Designing a minibinder against a Weissella soli oxidoreductase

The surface this binder covers is largely hydrophobic, made up of helix faces, neighbouring strands and the loops beside them. It belongs to an SDR family NAD(P)-dependent oxidoreductase from Weissella soli. The binder, 92 residues long, meets it with its first helix, its fourth strand and a long tail.

Target sequence: MKKALITGANKGIGFEIAKQLKAAGYEIFIGARNANRGQEAATVLGGKYVPVDLNDLHNLAEIQQAVGTLDVLVNNAGIPGDMHKSGLDFSDRELRETMEVNFFGTHQLIDGLRTNLAADGVIINVTIPVI

Starting binder: SDGLAEIIIERGGRRTTRAIPASSRRAVIREAARVLVELIEAMAREPARIRIRFPDDDDDDDDDDDWIELFVNPQPANSPDPPFPFPFPFPQ

Predicted complex (target, then binder):
Amino acid sequence: MKKALITGANKGIGFEIAKQLKAAGYEIFIGARNANRGQEAATVLGGKYVPVDLNDLHNLAEIQQAVGTLDVLVNNAGIPGDMHKSGLDFSDRELRETMEVNFFGTHQLIDGLRTNLAADGVIINVTIPVI
Amino acid sequence: SDGLAEIIIERGGRRTTRAIPASSRRAVIREAARVLVELIEAMAREPARIRIRFPDDDDDDDDDDDWIELFVNPQPANSPDPPFPFPFPFPQ
Repeated sequence: MKKALITGANKGIGFEIAKQLKAAGYEIFIGARNANRGQEAATVLGGKYVPVDLNDLHNLAEIQQAVGTLDVLVNNAGIPGDMHKSGLDFSDRELRETMEVNFFGTHQLIDGLRTNLAADGVIINVTIPVI
Repeated sequence: SDGLAEIIIERGGRRTTRAIPASSRRAVIREAARVLVELIEAMAREPARIRIRFPDDDDDDDDDDDWIELFVNPQPANSPDPPFPFPFPFPQ
């Protein structure tokens, strides 16, 4: 059984990615910052909640132990919520600051999980254009 | 209303377009996720761009905010160097 960790997976496109991967036979780890929303999503999808806060990855070793060998890592948490139009939800400054903070957190997560990824595993980075 | 959102997928020098009802944001998100899952299942290694164009509404402050654009950067886990997790600006 293939395993996938999806960050930002408690709502929006991350949730849908996790839902469809579960339907395709993957064991799903729901990466989310908010424990209540993350656990709720995991319960709904039949996956496992993993606390992932790109601003505070103090629990990287626990993430490593929880997920084990991963076939897929989907990095989606660096995108603000339900992104659809940048000018509707966030100011340009707020969006830029969020992206900058999450950039280092996402890089740290990839580096920390590299040994967990299967040799032929895949990392999918979902981002918005920086202007 | 027949407001359709377009999902435009560009990968490997190819472009495909799918139309979905814009009145259902959940359906738009579901279809975008389906494209990403297809990329995962195919173990795609080239970048992809997913653009979601909503139909124009009658709002007067329209200035190019009717797009959602996602860049998808698949990378093999066995890359010799860690890639940047966020892209710098992509060619438009």

Every structure and every change in binding described here comes from computation, with nothing measured. Each mutant is built on and compared with the parent sequence, the best design so far. Replaced residues always belong to the binder, and the residues they touch belong to the target.

What happens with aspartate in place of Arg34, phenylalanine in place of Ile68 and tyrosine in place of Phe71? Arg34 makes a backbone hydrogen bond to Gln20, Ile68 has no stable contact, and Phe71 grazes Asn125 and Thr127.

Result: The modelled interaction gets weaker. Asp34 keeps the bond, Phe68 reaches Met83 and Ile128, and Tyr71 pairs backbones with Thr127, so the contacts leave the decline unexplained.

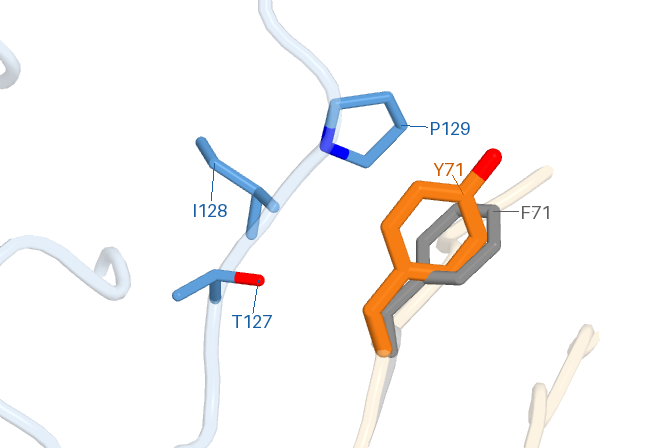
Tyrosine in place of Phe71 near target Thr127, Ile128 and Pro129, with the old side chain gray, the new one orange and target residues blue. In every panel, a dashed line is a polar contact in that particular model; the text goes by what most predictions agree on, which may be fewer bonds.

How does tyrosine in place of Phe71 fare alongside asparagine in place of Glu69, which rests against Pro129?

Result: The pair is predicted to be neutral. Asn69 still meets Pro129, as now does Tyr71, which again bonds to Thr127. That backbone bond needs no particular side chain.

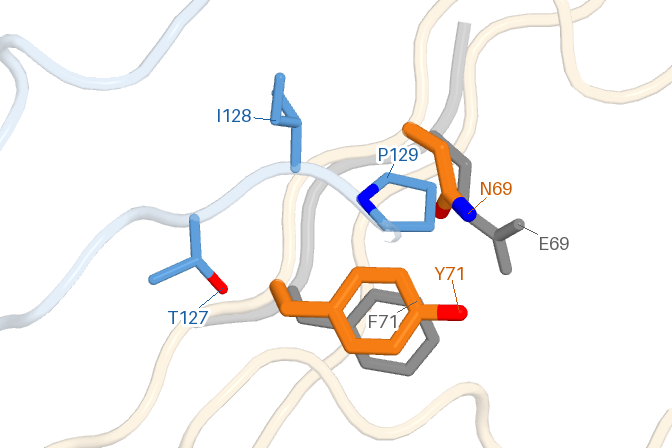
The replacements at Phe71 and Glu69, with target Thr127, Ile128 and Pro129.

What about tyrosine in place of Ile29, serine in place of Ile40 and leucine in place of Asn73? Ile29 contacts Ile13 and Glu16, Ile40 contacts Val72 and Ile124, and Asn73 skims Ile123.

Result: Predicted binding holds level. The binder repositions, Tyr29 adds Gly12 and Leu73 engages Ile123, while Ser40 trades its partners for Val122. Gains and losses may cancel.

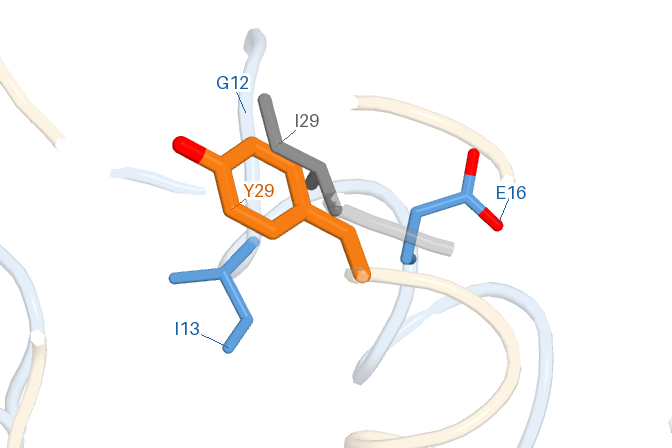
Tyrosine in place of Ile29, with target Gly12, Ile13 and Glu16.

What follows from leucine in place of Ile29, glutamate in place of Leu36 and asparagine in place of Asp66? Leu36 sits against Ile17 and Ile124, while Asp66 has no lasting contact.

Result: This mutant is a poorer predicted binder. Leu29 only brushes Ile13 and Glu16, and Glu36 loses Ile124. A charge among isoleucines is probably costly, though the looser fit at 29 may contribute.

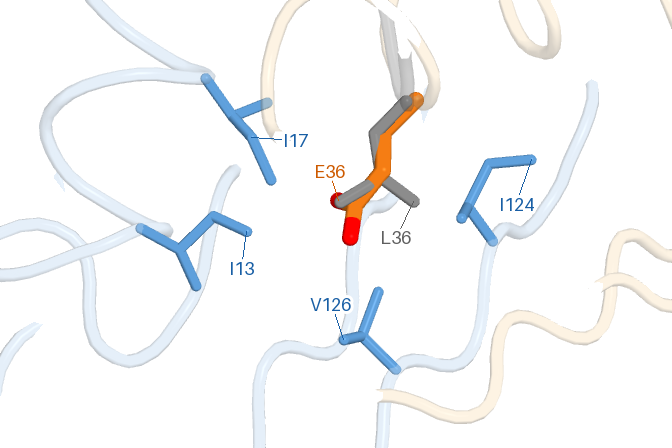
Glutamate in place of Leu36, with target Ile13, Ile17, Ile124 and Val126.

Does it matter if methionine goes in place of Phe71 and isoleucine in place of Ala77, which lightly touches Arg114 and Leu117?

Result: The replacements are predicted to be tolerated, without clear gain. The binder shifts, Met71 meets Ile128 and Pro129, and Ile77 meets Leu117 and Gly121. More contacts need not mean a better design.

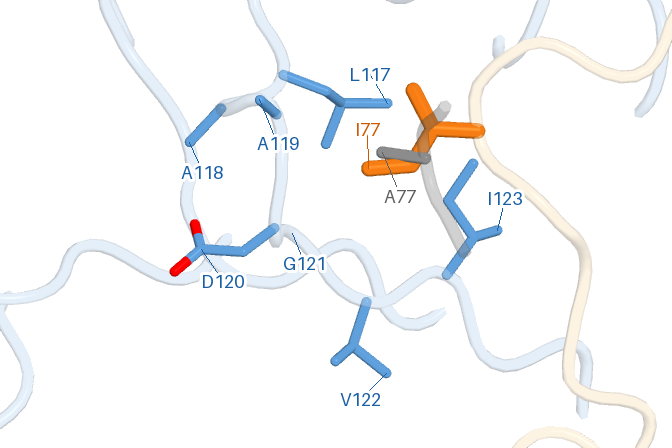
Isoleucine in place of Ala77, beside the target stretch from Leu117 to Ile123.

What comes of tryptophan in place of both Ile40 and Gln75, with leucine in place of Phe86? Ile40 meets Val72 and Ile124, Gln75 meets Ile123, and Phe86 meets Met99, Phe103 and Thr127.

Result: The combination is predicted to be deleterious. Both tryptophans gain hydrophobic partners, but the binder moves and Leu86 retains only Phe103. Extra bulk or the lost ring could be responsible.

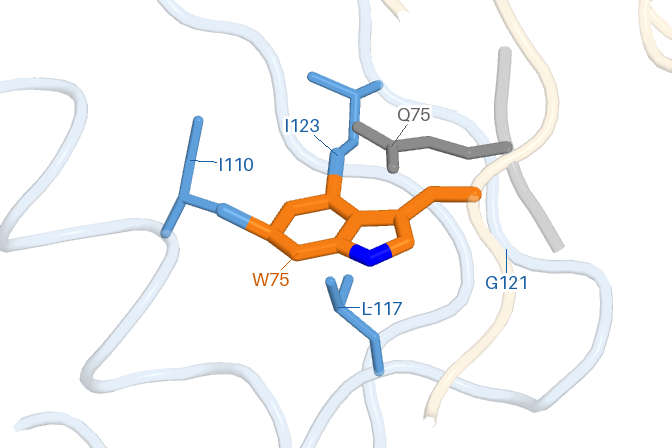
Tryptophan in place of Gln75, with target Ile110, Leu117, Gly121 and Ile123 and the old binder laid onto the new pose.

How does the strand take leucine in place of Ile68, alanine in place of Glu69 and valine in place of Pro74? Ile68 lacks a stable partner, Glu69 touches Pro129, and Pro74 grazes Val122.

Result: The modelled interaction is essentially unchanged. In an adjusted pose, Val74 finds Ile124 and Ala69 keeps Pro129, suggesting that this contact needs no charge.

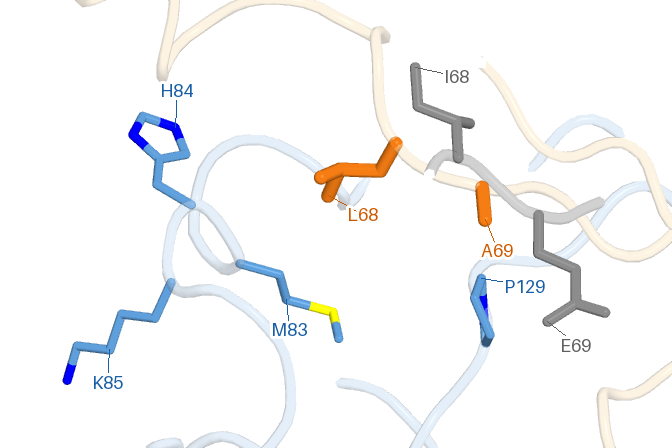
The replacements at Glu69 and Ile68, with target Met83, His84, Lys85 and Pro129.

What do proline in place of Asp65 and glutamate in place of Asp81 do? Neither loop aspartate touches the target consistently.

Result: The modelled interaction gets stronger, and this mutant becomes the parent sequence. Pro65 lies against Ile128, while Glu81 just brushes Arg114. As the binder resettles, its Phe71 gains Thr127 and its Phe90 gains Phe103. Proline plausibly offers a stiffer, less polar surface, although neither replacement is tested alone.

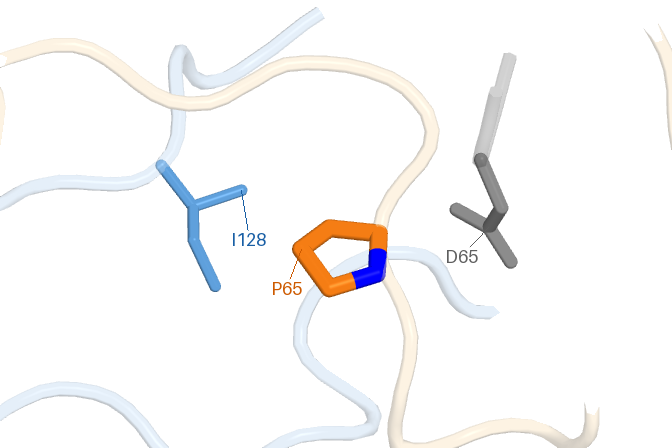
Proline in place of Asp65, with target Ile128 and the old binder laid onto the new pose.

What if lysine goes in place of both Leu36 and Pro83, and tyrosine in place of Glu81? Leu36 contacts Ile17 and Ile124, Glu81 skims Arg114, and Pro83 has no regular partner.

Result: The set is predicted to be severely damaging. No reliable binding arrangement emerges, so new contacts cannot be read. Burying lysine at 36 is a plausible cause.

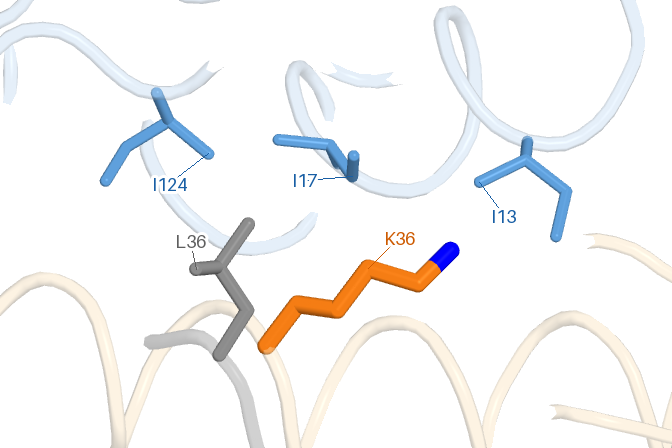
Lysine in place of Leu36, with target Ile13, Ile17 and Ile124.

What is the effect of alanine in place of Pro74 and proline in place of Phe84? Pro74 grazes Gly121 and Val122, and Phe84 has no stable contact in this parent sequence.

Result: Predicted binding weakens. Both new residues touch only lightly, and the binder's Leu36, Val37 and Pro65 lose Ile124, Gln20 and Ile128, respectively. Moving a proline may reshape the backbone enough to disturb distant contacts.

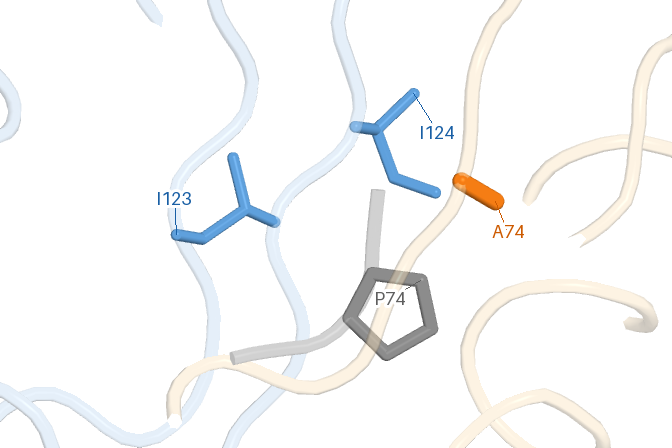
Alanine in place of Pro74, with target Ile123 and Ile124 and the old binder laid onto the new pose.

How about tyrosine in place of Leu36, tryptophan in place of Asn73 and glutamate in place of Phe88? Leu36 meets Ile17 and Ile124, Asn73 pairs backbones with Ile123, and Phe88 touches Met99.

Result: This is a far poorer predicted binder. Trp73 keeps the pairing, but Tyr36 exchanges Ile124 for Ile13, Glu88 comes away, and the binder's Phe90 loses Phe103. Both helix and tail appear to suffer.

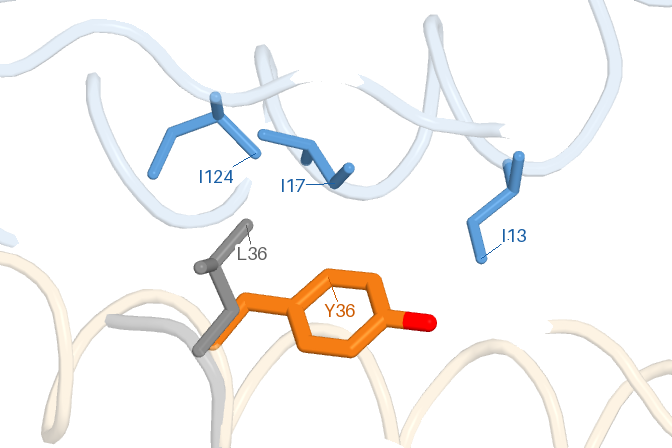
Tyrosine in place of Leu36, with target Ile13, Ile17 and Ile124.

What changes with phenylalanine in place of Leu70, alanine in place of Phe71 and isoleucine in place of Phe86? Leu70 contacts Ile13, Ile124 and Val126, Phe71 touches Thr127 and pairs backbones with Asn125, and Phe86 meets Phe103.

Result: The outcome is predicted to be neutral. Phe70 exchanges Ile124 for Ile17, and Ile86 leaves Phe103. Ala71 preserves the Asn125 bond, so the ring at 71 seems dispensable.

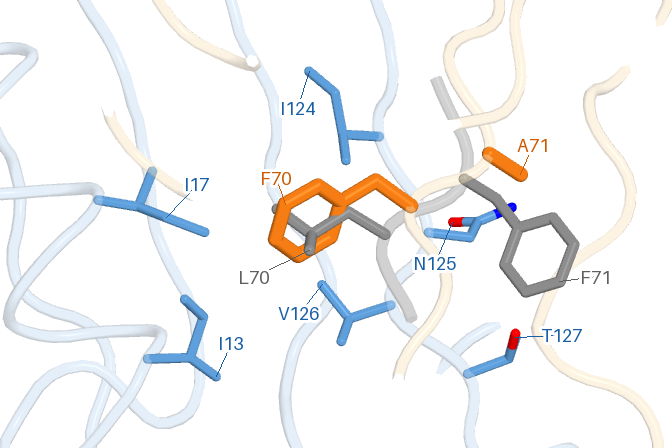
The replacements at Leu70 and Phe71, with target Ile13, Ile17 and Ile124 through Thr127.

Where do tyrosine in place of Ile29, glutamate in place of Trp67 and isoleucine in place of Leu70 lead? Ile29 touches Ile13 and Glu16, Trp67 touches Pro129, and Leu70 touches Ile13, Ile124 and Val126.

Result: Together they are predicted to be beneficial, giving a new parent sequence. Tyr29 extends to Gly12, Glu67 keeps Pro129, and Ile70 retains only Val126. The binder's Ala33 gains Gln20 and its Arg45 bonds to the Gly121 backbone, while its Arg30 and Arg34 lose contacts. Tyrosine may cover the target helix better, and isoleucine generally suits strands, but the credit cannot be divided.

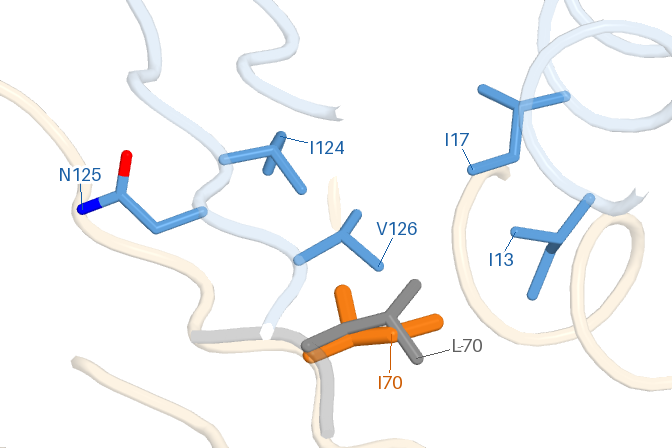
Isoleucine in place of Leu70, with target Ile13, Ile17, Ile124, Asn125 and Val126.

What about serine in place of Asp63, tyrosine in place of Phe71 and leucine in place of Phe90? Asp63 has no lasting partner, Phe71 bonds to Asn125, and Phe90 rests against Phe103.

Result: Modelled binding stays much the same. Ser63 grazes Gly81 and His84, Tyr71 adds Thr127, and Leu90 keeps Phe103, which seems to accept a nonaromatic hydrophobic partner.

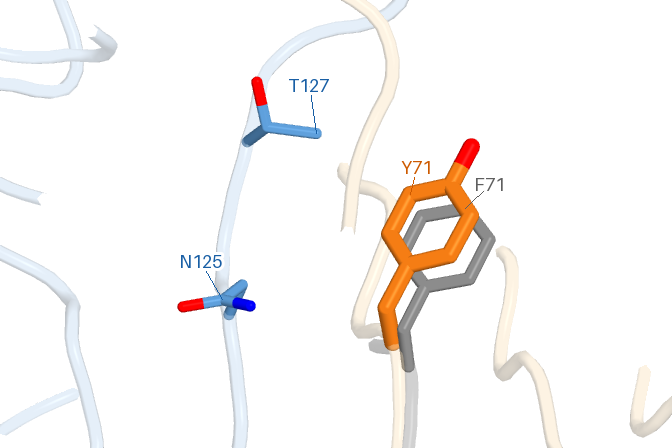
Tyrosine in place of Phe71, with target Asn125 and Thr127.

How do tyrosine in place of Ile70 and methionine in place of both Gln75 and Phe88 fare? Ile70 contacts Val126, Gln75 lies along Gly121 and Ile123, and Phe88 now meets Phe104.

Result: They are predicted to be damaging. Tyr70 spreads across more hydrophobic surface and bonds to Asn76, and Met75 adds Leu117. However, Met88 lets go of Phe104, and the binder's Ala33 and Arg45 lose Gln20 and Gly121, perhaps outweighing those gains.

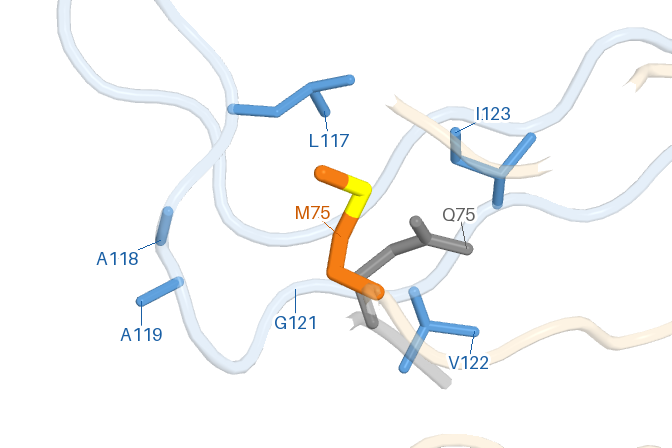
Methionine in place of Gln75, with target Leu117 through Ala119 and Gly121 through Ile123.

What does tyrosine in place of Phe71, which bonds to Asn125, do when joined by isoleucine in place of the unengaged Pro83?

Result: Both are predicted to be tolerated, leaving the parent sequence in place. Tyr71 again adds Thr127, and Ile83 makes a backbone hydrogen bond to Asn125, to no evident advantage.

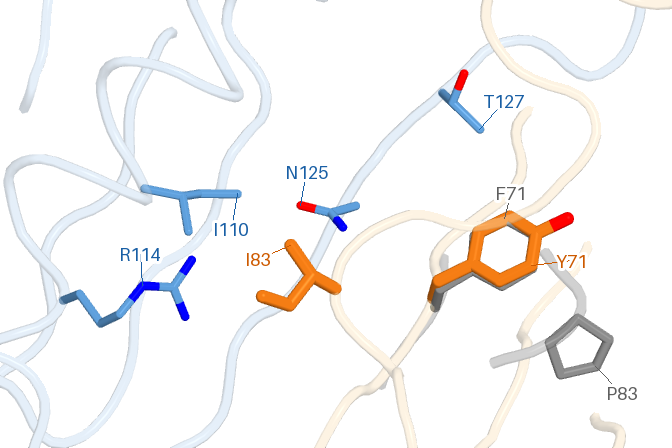
The replacements at Phe71 and Pro83, with target Ile110, Arg114, Asn125 and Thr127.

What happens with phenylalanine in place of Leu36, histidine in place of Glu69 and valine in place of Pro76? Leu36 contacts Ile17 and Ile124, Glu69 touches Pro129 and pairs backbones with Thr127, and Pro76 skims Ala119.

Result: The modelled interaction gets much weaker. His69 keeps its contacts and Phe36 even adds Leu21, but Val76 disengages and the binder's Arg45 loses Asp120 and Gly121. The ring may wedge the helix out of position, or the loop may need its proline.

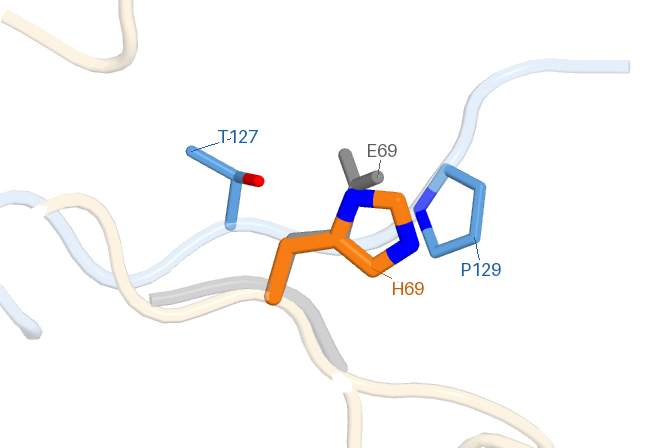
Histidine in place of Glu69, with target Thr127 and Pro129.

What follows from isoleucine in place of Tyr29, proline in place of Ala42 and serine in place of Arg45? Tyr29 covers Gly12, Ile13 and Glu16, Ala42 has no stable contact, and Arg45 bonds to the backbone of Asp120 and Gly121.

Result: The mutant is a poorer predicted binder. Ile29 gives up Gly12, and neither Pro42 nor Ser45 holds the target. Serine is probably too short to reach arginine's partners, though its share of the loss is unknown.

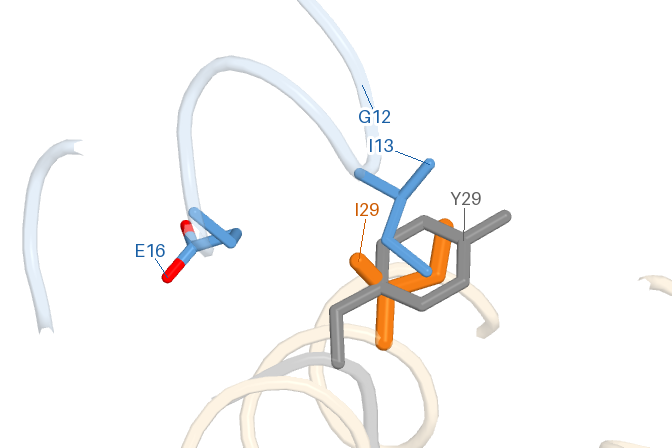
Isoleucine in place of Tyr29, with target Gly12, Ile13 and Glu16.

The best design overall carries Tyr29, Pro65, Glu67, Ile70 and Glu81. It is a far better predicted binder than the start, with a confidently modelled interface.

Final binder: SDGLAEIIIERGGRRTTRAIPASSRRAVYREAARVLVELIEAMAREPARIRIRFPDDDDDDDDDPDEIEIFVNPQPANSPEPPFPFPFPFPQ

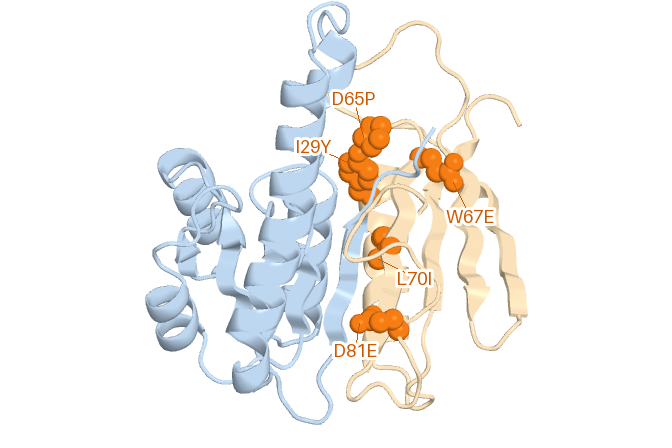
The final complex, with the target pale blue, the binder pale orange and side chains that differ from the start as orange spheres.

For this target, the predictions favor a hydrophobic helix face centred on the binder's Leu36, against Ile17 and Ile124, and supported by its Ala33, Val37 and Ile40. Every mutant with a charged or aromatic residue at 36 fares worse, though always with other replacements present. At the edges, the favored binder has tyrosine at 29 over Gly12, Ile13 and Glu16, arginine at 26 in a salt bridge with Glu16, and arginine at 45 reaching the Asp120 and Gly121 backbone.

The predictions also favor backbone pairing from binder positions 69, 71, 73 and 75 to target Thr127, Asn125, Ile123 and Gly121, with considerable side-chain freedom at 71. Hydrophobic residues suit binder position 70 against Val126, 65 against Ile128, and 88 to 90 against Phe103 and Phe104. The modelled results argue against altering Leu36, giving up Phe88 or Arg45, or adding bulk merely to collect contacts.